# Shaping a nanobody against a nucleotidyl transferase domain

Our target was a polymerase nucleotidyl transferase domain-containing protein from unclassified Verrucomicrobiota, possibly just one domain of it.

Target sequence: MDESLLRAILGKIVEHCRPQRVILFGSRARGDARTDSDVDLLVEMETSDPMPERRRKIRELFHGRRWGLDVLVYTPAEMAQRRGSLASIVGEIEREGRLLYERH

The site combined an N-terminal helix, carrying Glu3, Leu6, Arg7, Leu10, Gly11 and Val14, with the C-terminal stretch from Glu94 to His104, which includes a strand from Arg98 to Glu102.

Starting nanobody: QVQLQESGGGLVQAGGSLRLSCAASGRTFSIDAMGWFRQAPGKEREFVAAVRLSDGSTYNADSVKGRFTISRDNAKNTVSLQMNSLKPEDTAVYYCAASAFSDLREPLVAYWGQGTQVTVSS

Modelled complex:
């Protein structure tokens, strides 16, 4: 796991988005990532924005980056709704992802 | 994912000692730092001590250096905080914490225990 990159990404997300949780998924969470692999994050946060806007706002925090960022953004209510679905990608990420941050 | 369970809190006279324990269960391979924070009434939560699980290195906050010792046992899933020479200022709820990263700093903390009360009377 590239700790310095992930620490920087997490710090910016926490500062600007005030999320409930941030979960790493994909190859970096599995431990088989290369240095050029995407950073795949699920961000749980309160928002009234439609889906395209949520993704765009977080990606704007990292404009000019030289690495791939894939981000999914759900509210706590949306996470709870999906938690009971076995086929849901959200449920899979919640079970198999690596939790990086939870607000206390 | 990972659950943290504290034990060992209680009431003690100033100058006394207590030992806190924290057991981690679940996907413990996903964490690399464990340790303790504390929060006194009306104050911000503050770091106390941590151990890096991969190499066993430890570090303490200045306010407890020389008095508190963090260690992990042979199971590697349990971390203990030996608290000696306790002062009334050490009164707080003590929280076990864990991180996927190699040190234990906010916002890097992913898991929190429910807390255990330590009360040091004059």
């Amino acid at each position: 796991m590239d700790e310095s990159l992930l620490r920087a990404i997490l710090g910016k997300i926490v500062e600007h988005c005030r999320p409930q949780r941030v979960i790493l998924f994909g190859s970096r969470a599995r431990g088989d990532a290369r240095t050029d692999s995407d950073v795949d994050l699920l961000v749980e946060m309160e928002t009234s924005d439609p889906m395209p806007e949520r993704r765009r706002k977080i990606r704007e925090l990292f404009h000019g980056r030289r690495w791939g960022l894939d981000v999914l953004v759900y509210t706590p209510a949306e996470m709870a709704q999906r938690r009971g679905s076995l086929a849901s990608i959200v449920g899979e990420i919640e079970r198999e992802g690596r939790l990086l941050y939870e607000r206390h | 994912q990972v659950q943290l369970q504290e034990s060992g809190g209680g009431l003690v006279q100033a100058g006394g000692s207590l030992r806190l324990s924290c057991a981690a269960s679940g996907r413990t391979f996903s964490i690399d730092a464990m340790g303790w924070f504390r929060q006194a009434p009306g104050k911000e939560r503050e770091f106390v001590a941590a151990v890096r699980l991969s190499d066993g290195s430890t570090y303490n906050a200045d306010s407890v250096k020389g008095r508190f010792t963090i260690s992990r046992d042979n199971a590697k899933n349990t971390v203990s905080l030996q608290m000696n020479s306790l002062k009334p200022e050490d009164t707080a709820v003590y929280y076990c914490a864990a991180s996927a990263f190699s040190d234990l700093r906010e916002p890097l903390v992913a898991y929190w225990g429910q807390g255990t009360q330590v009360t040091v009377s004059s």

The binder's CDR3 lay across helix and strand, while CDR1 and the framework reached the edges of the site. Numbering is sequential along each chain, not an antibody scheme. Every structure and outcome here is a computer prediction, not a measurement. All substitutions were in the binder, and each mutant was compared with the parent sequence, the best design up to that point.

## Mutant 1

We begin with p.Ser30Tyr/p.Phe101Leu, which ranked far worse. In CDR1, Ser30 had only grazed target Arg98, whereas Phe101 in CDR3 had rested against target Glu3, Leu6, Arg7, Leu10 and Leu100. The mutant had no reliable pose, though tyrosine may have been an awkward fit at position 30.

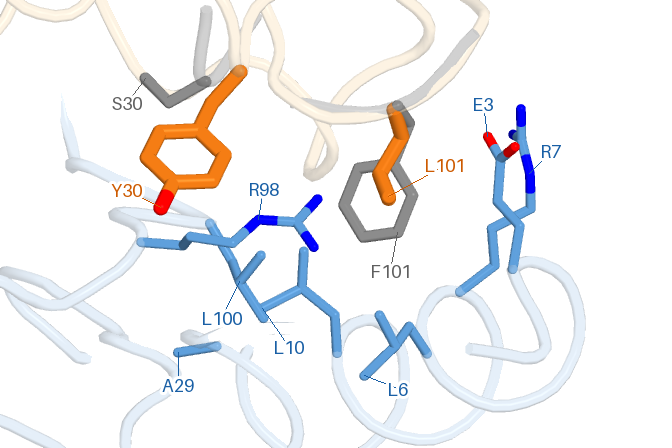
Substitutions p.Ser30Tyr/p.Phe101Leu with target Glu3, Leu6, Arg7, Leu10, Arg98 and Leu100; old side chains are gray, new ones orange and target residues blue. These views use one predicted model apiece and draw its polar contacts as dashes; some don't hold up in repeat predictions, and the text doesn't count them.

## Mutant 2

With p.Phe29Ser/p.Pro107Phe, the design ranked far better and became the parent sequence. Oddly, neither new residue touched the target consistently, although Pro107 in CDR3 had met target Val14 and Tyr101. Binder Ser30 and Ala100 gained backbone hydrogen bonds to target Arg98, while the framework lost some contact with target His104. The loops may have resettled, but neither substitution can be credited alone.

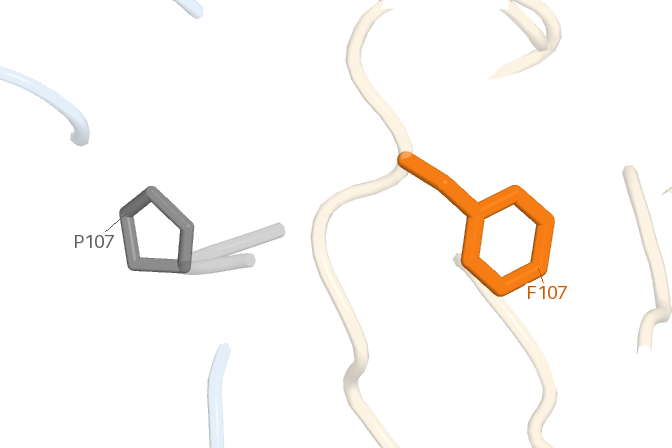
Substitution p.Pro107Phe, with the old binder laid onto the new pose and no target residue close enough to draw.

## Mutant 3

The calculation strongly disfavored p.Asp103Gly/p.Val109Met/p.Tyr111Phe, all in CDR3. Asp103 had formed a salt bridge with target Arg7, Val109 a backbone-to-backbone hydrogen bond with target Glu102, and Tyr111 had leaned on target Leu99. No dependable pose emerged. Glycine cannot make that salt bridge, which is one plausible cause.

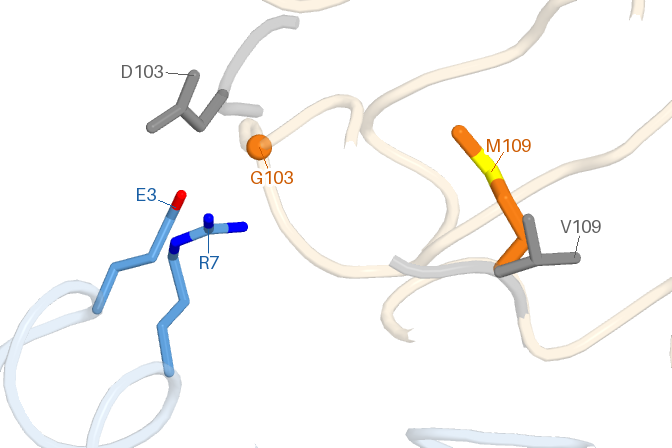
Substitutions p.Asp103Gly/p.Val109Met, laid onto the parent's pose, with target Glu3 and Arg7.

## Mutant 4

Next, p.Arg27Glu/p.Phe101Trp/p.Val109Tyr gave a much poorer predicted binder that could not be placed with confidence. Arg27 in CDR1 had hydrogen-bonded to the backbone of target Arg95 and Gly97, and glutamate cannot donate such bonds. Larger rings at binder positions 101 and 109 may also have disturbed the helix contact and the strand pairing.

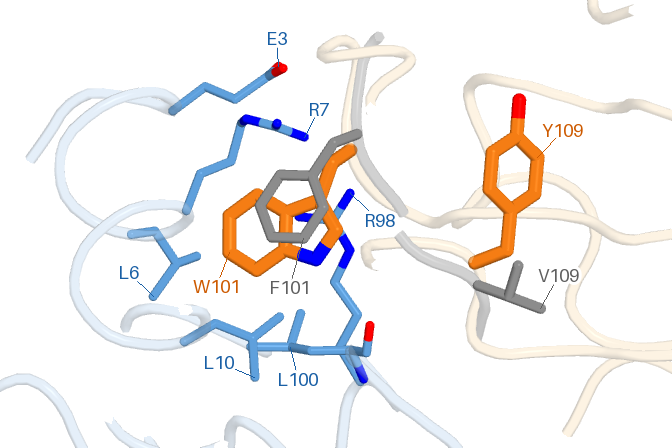
Substitutions p.Phe101Trp/p.Val109Tyr, laid onto the parent's pose, with target Glu3, Leu6, Arg7, Leu10, Arg98 and Leu100.

## Mutant 5

On its own, p.Arg27Gly ranked far worse. The hydrogen bonds to target Arg95 and Gly97 vanished, and glycine made no lasting contact. Arginine's long, positive side chain probably suited the backbone carbonyls exposed where this target helix ends.

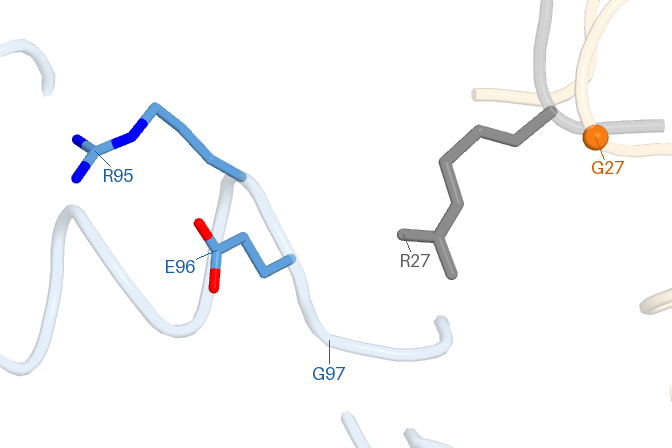
Substitution p.Arg27Gly with target Arg95, Glu96 and Gly97.

## Mutant 6

The CDR3 pair p.Leu108Gln/p.Ala110Val was heavily disfavored by the calculation. Leu108 had packed against target Leu10, which polar glutamine only brushed. Val110 kept alanine's contacts with target Leu99 and Leu100 and added Tyr101, yet binder Val109 and Trp112 lost their hydrogen bonds to the backbone of target Glu102. Extra bulk may have nudged the loop off the strand.

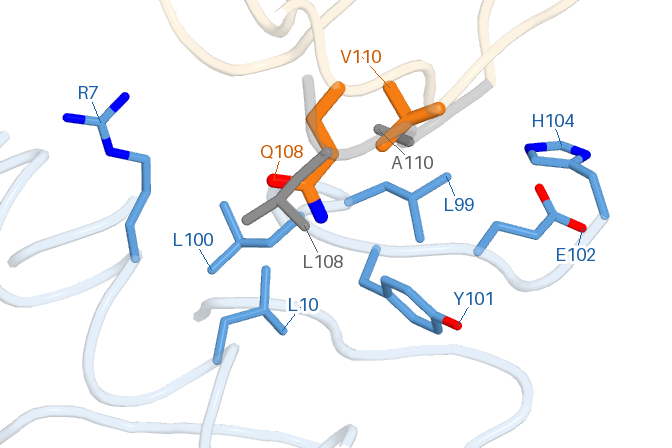
Substitutions p.Leu108Gln/p.Ala110Val with target Leu10, Leu99, Leu100, Tyr101 and Glu102.

## Mutant 7

Introducing p.Phe101Glu/p.Val109Arg produced a far poorer predicted binder, with no settled pose. Glutamate replaced a ring that had covered target Leu6 and Leu10, where a charge would likely be costly to bury. Arginine might also have upset the pairing with target Glu102.

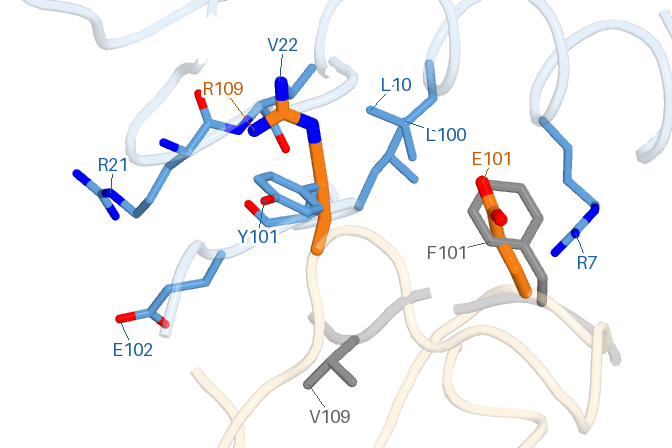
Substitutions p.Phe101Glu/p.Val109Arg, laid onto the parent's pose, with target Arg7, Leu10, Leu100, Tyr101 and Glu102.

## Mutant 8

The single substitution p.Ala110Tyr ranked far worse and left the pose uncertain. Alanine's methyl group had sat against target Leu99 and Leu100. Together with mutant 6, this suggested little spare room beside the strand.

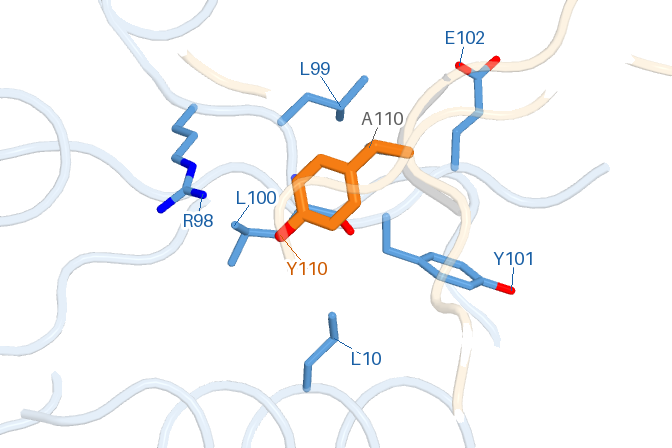
Substitution p.Ala110Tyr, laid onto the parent's pose, with target Leu10 and Arg98 through Glu102.

## Mutant 9

For p.Glu106Tyr/p.Val109Asn, the calculation was strongly unfavorable and found no convincing pose. Glu106 in CDR3 had made a salt bridge and a backbone hydrogen bond with target Arg7. Tyrosine removed that charge, while asparagine suits strands less than valine and may have loosened the pairing with target Glu102.

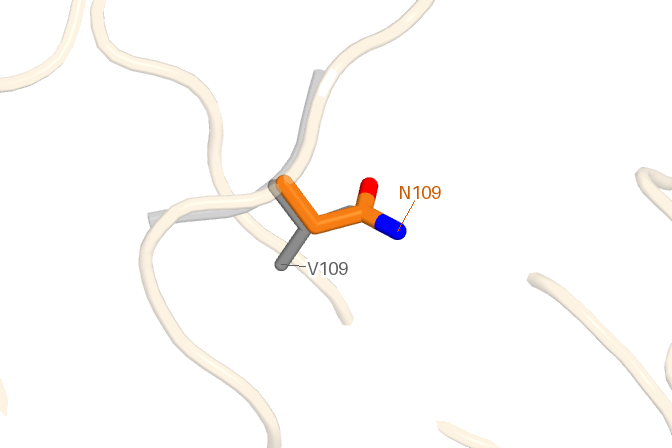
Substitution p.Val109Asn, with no target residue close enough to draw.

## Mutant 10

The combination p.Ser30Arg/p.Phe101Leu/p.Glu106Lys ranked better and became the parent sequence. Arg30 hydrogen-bonded to the backbone of target Glu96 and Gly97 and lay against Arg98, while binder Arg27 released Gly97. Leu101 still met target Glu3, Leu6 and Arg7, but not Leu10. Lys106 made no stable contact, so the salt bridge from position 106 was dispensable here. Arg30's new bonds may have helped, though no mutant isolated them.

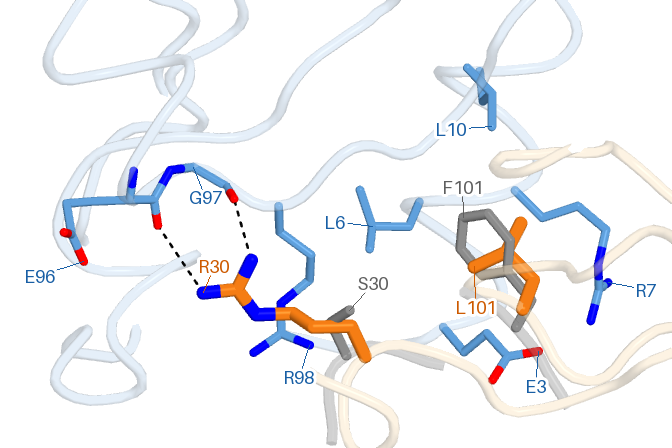
Substitutions p.Ser30Arg/p.Phe101Leu with target Glu3, Leu6, Arg7, Leu10, Glu96, Gly97 and Arg98.

## Mutant 11

Then p.Ser99Gly/p.Asp103Gly proved a much poorer predicted binder, lacking a trustworthy pose. Ser99 in CDR3 had made no regular contact, but Asp103 had supplied the remaining salt bridge to target Arg7. Losing that bridge, making the loop more flexible, or both could explain the result.

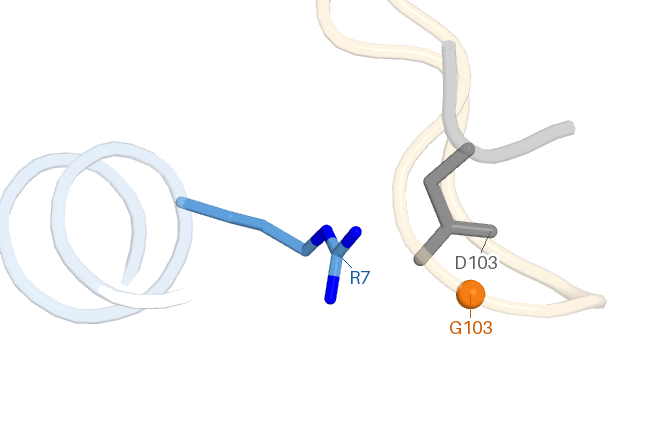
Substitution p.Asp103Gly, laid onto the parent's pose, with target Arg7.

## Mutant 12

The calculation favored p.Asp103Glu, and we carried it forward as the parent sequence. Glutamate preserved the salt bridge with target Arg7. Binder Phe107 gained packing against target Arg7 and Leu10, and binder Lys106 against target His104, while binder Ala100 left target Leu100. The extra methylene perhaps let the loop settle without breaking the charge pair.

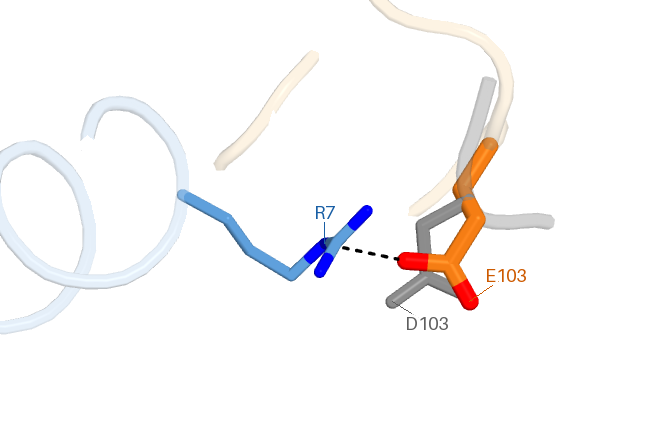
Substitution p.Asp103Glu with target Arg7.

## Mutant 13

By itself, p.Tyr111Val ranked far worse. Tyrosine had rested on target Leu99, whereas valine only skimmed Leu99 and Glu102. Further along CDR3, Glu103 lost its salt bridge and Phe107 its packing with target Arg7, suggesting that the ring had helped position the whole loop.

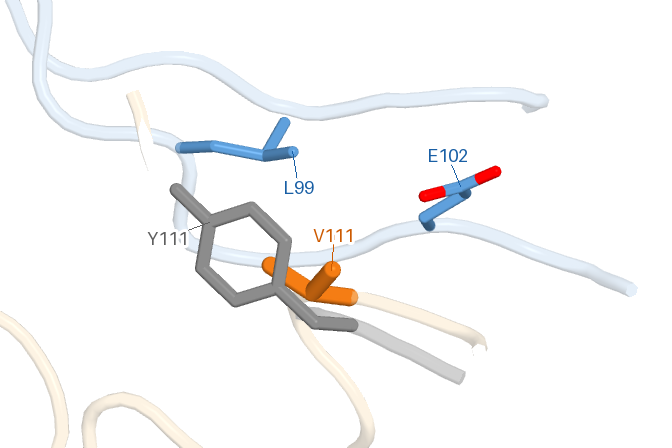
Substitution p.Tyr111Val with target Leu99 and Glu102.

## Mutant 14

Making p.Phe107Leu/p.Leu108Tyr/p.Ala110Arg gave a far poorer predicted binder, whose placement was unresolved. Phe107 had covered target Arg7, Leu10, Gly11 and Val14, with Leu108 alongside on Arg7 and Leu10. Both contacts were altered, and arginine probably crowded the space beside target Leu99 and Leu100.

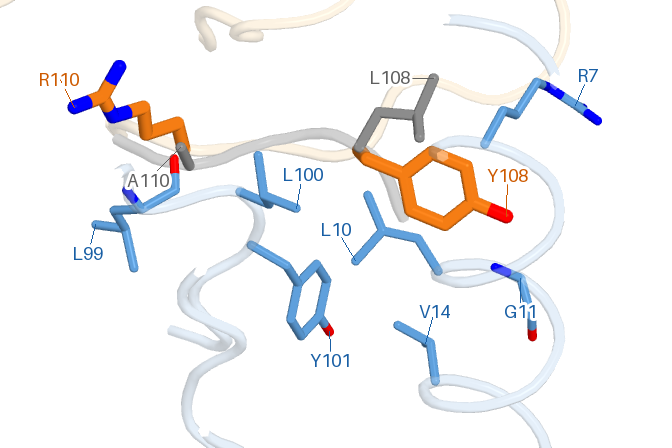
Substitutions p.Leu108Tyr/p.Ala110Arg with target Arg7, Leu10, Gly11, Val14, Leu99, Leu100 and Tyr101.

## Mutant 15

The set p.Leu101Phe/p.Glu103Lys/p.Phe107Asp was sharply disfavored by the calculation and yielded no credible pose. Phenylalanine had served at position 101 before, so suspicion fell on the charges. Lysine would be expected to repel target Arg7, and aspartate would be a poor match for target Leu10 and Val14.

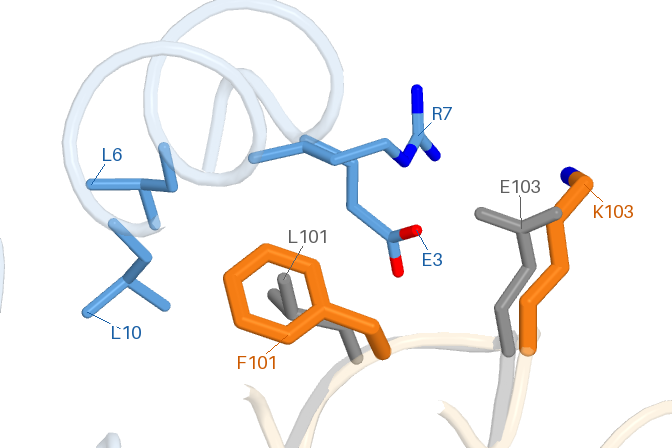
Substitutions p.Leu101Phe/p.Glu103Lys, laid onto the parent's pose, with target Glu3, Leu6, Arg7 and Leu10.

## Mutant 16

With p.Leu101Glu/p.Lys106Asp/p.Ala110Leu, the design ranked far worse and could not be reliably positioned. Glutamate brought a negative charge to a position facing target Glu3 and Leu6, aspartate replaced the lysine touching target His104, and leucine enlarged position 110. Any of these could have contributed.

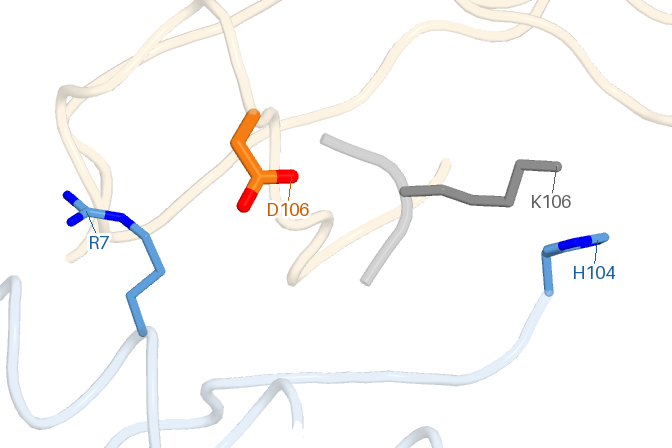
Substitution p.Lys106Asp, laid onto the parent's pose, with target Arg7 and His104.

## Mutant 17

The CDR3 substitution p.Ser102Arg was a poorer predicted binder. Serine had hydrogen-bonded to target Glu3 through both backbone and side chain. Arginine kept the backbone bond but otherwise merely lay against Glu3, forming no salt bridge. A well-placed hydroxyl apparently mattered more than an opposite charge.

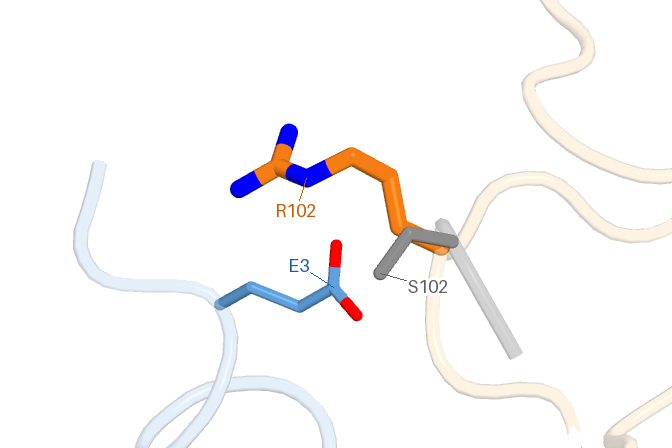
Substitution p.Ser102Arg with target Glu3.

## What the predictions favored

The best design was mutant 12, which ranked far better than the start and had a confidently predicted interface. It carried p.Phe29Ser/p.Ser30Arg/p.Phe101Leu/p.Asp103Glu/p.Glu106Lys/p.Pro107Phe.

Final nanobody: QVQLQESGGGLVQAGGSLRLSCAASGRTSRIDAMGWFRQAPGKEREFVAAVRLSDGSTYNADSVKGRFTISRDNAKNTVSLQMNSLKPEDTAVYYCAASALSELRKFLVAYWGQGTQVTVSS

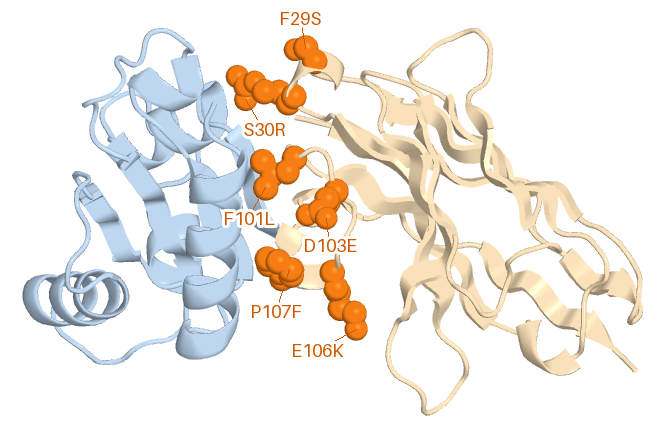
The whole final complex, with the target pale blue, the binder pale orange and side chains that differ from the start as orange spheres.

Against the target's N-terminal helix, the predictions favored hydrophobic side chains at binder positions 101, 107 and 108, serine at 102 for target Glu3, and an acid at 103, preferably glutamate, for target Arg7.

Along the strand, they favored a small alanine at binder position 110 and tyrosine at 111, against target Leu99. Binder Val109 and framework Trp112 held the backbone of target Glu102, although position 109 was never changed alone. In CDR1, Arg27 and Arg30 supplied hydrogen bonds to the target backbone from Arg95 to Gly97.

The things to avoid, by these predictions, were losing Arg27, enlarging Ala110 and replacing Tyr111 with valine or Ser102 with arginine. With less certainty, because they came in combinations, so were removing the acid at 103 and putting charged or polar residues at 101, 107 or 108.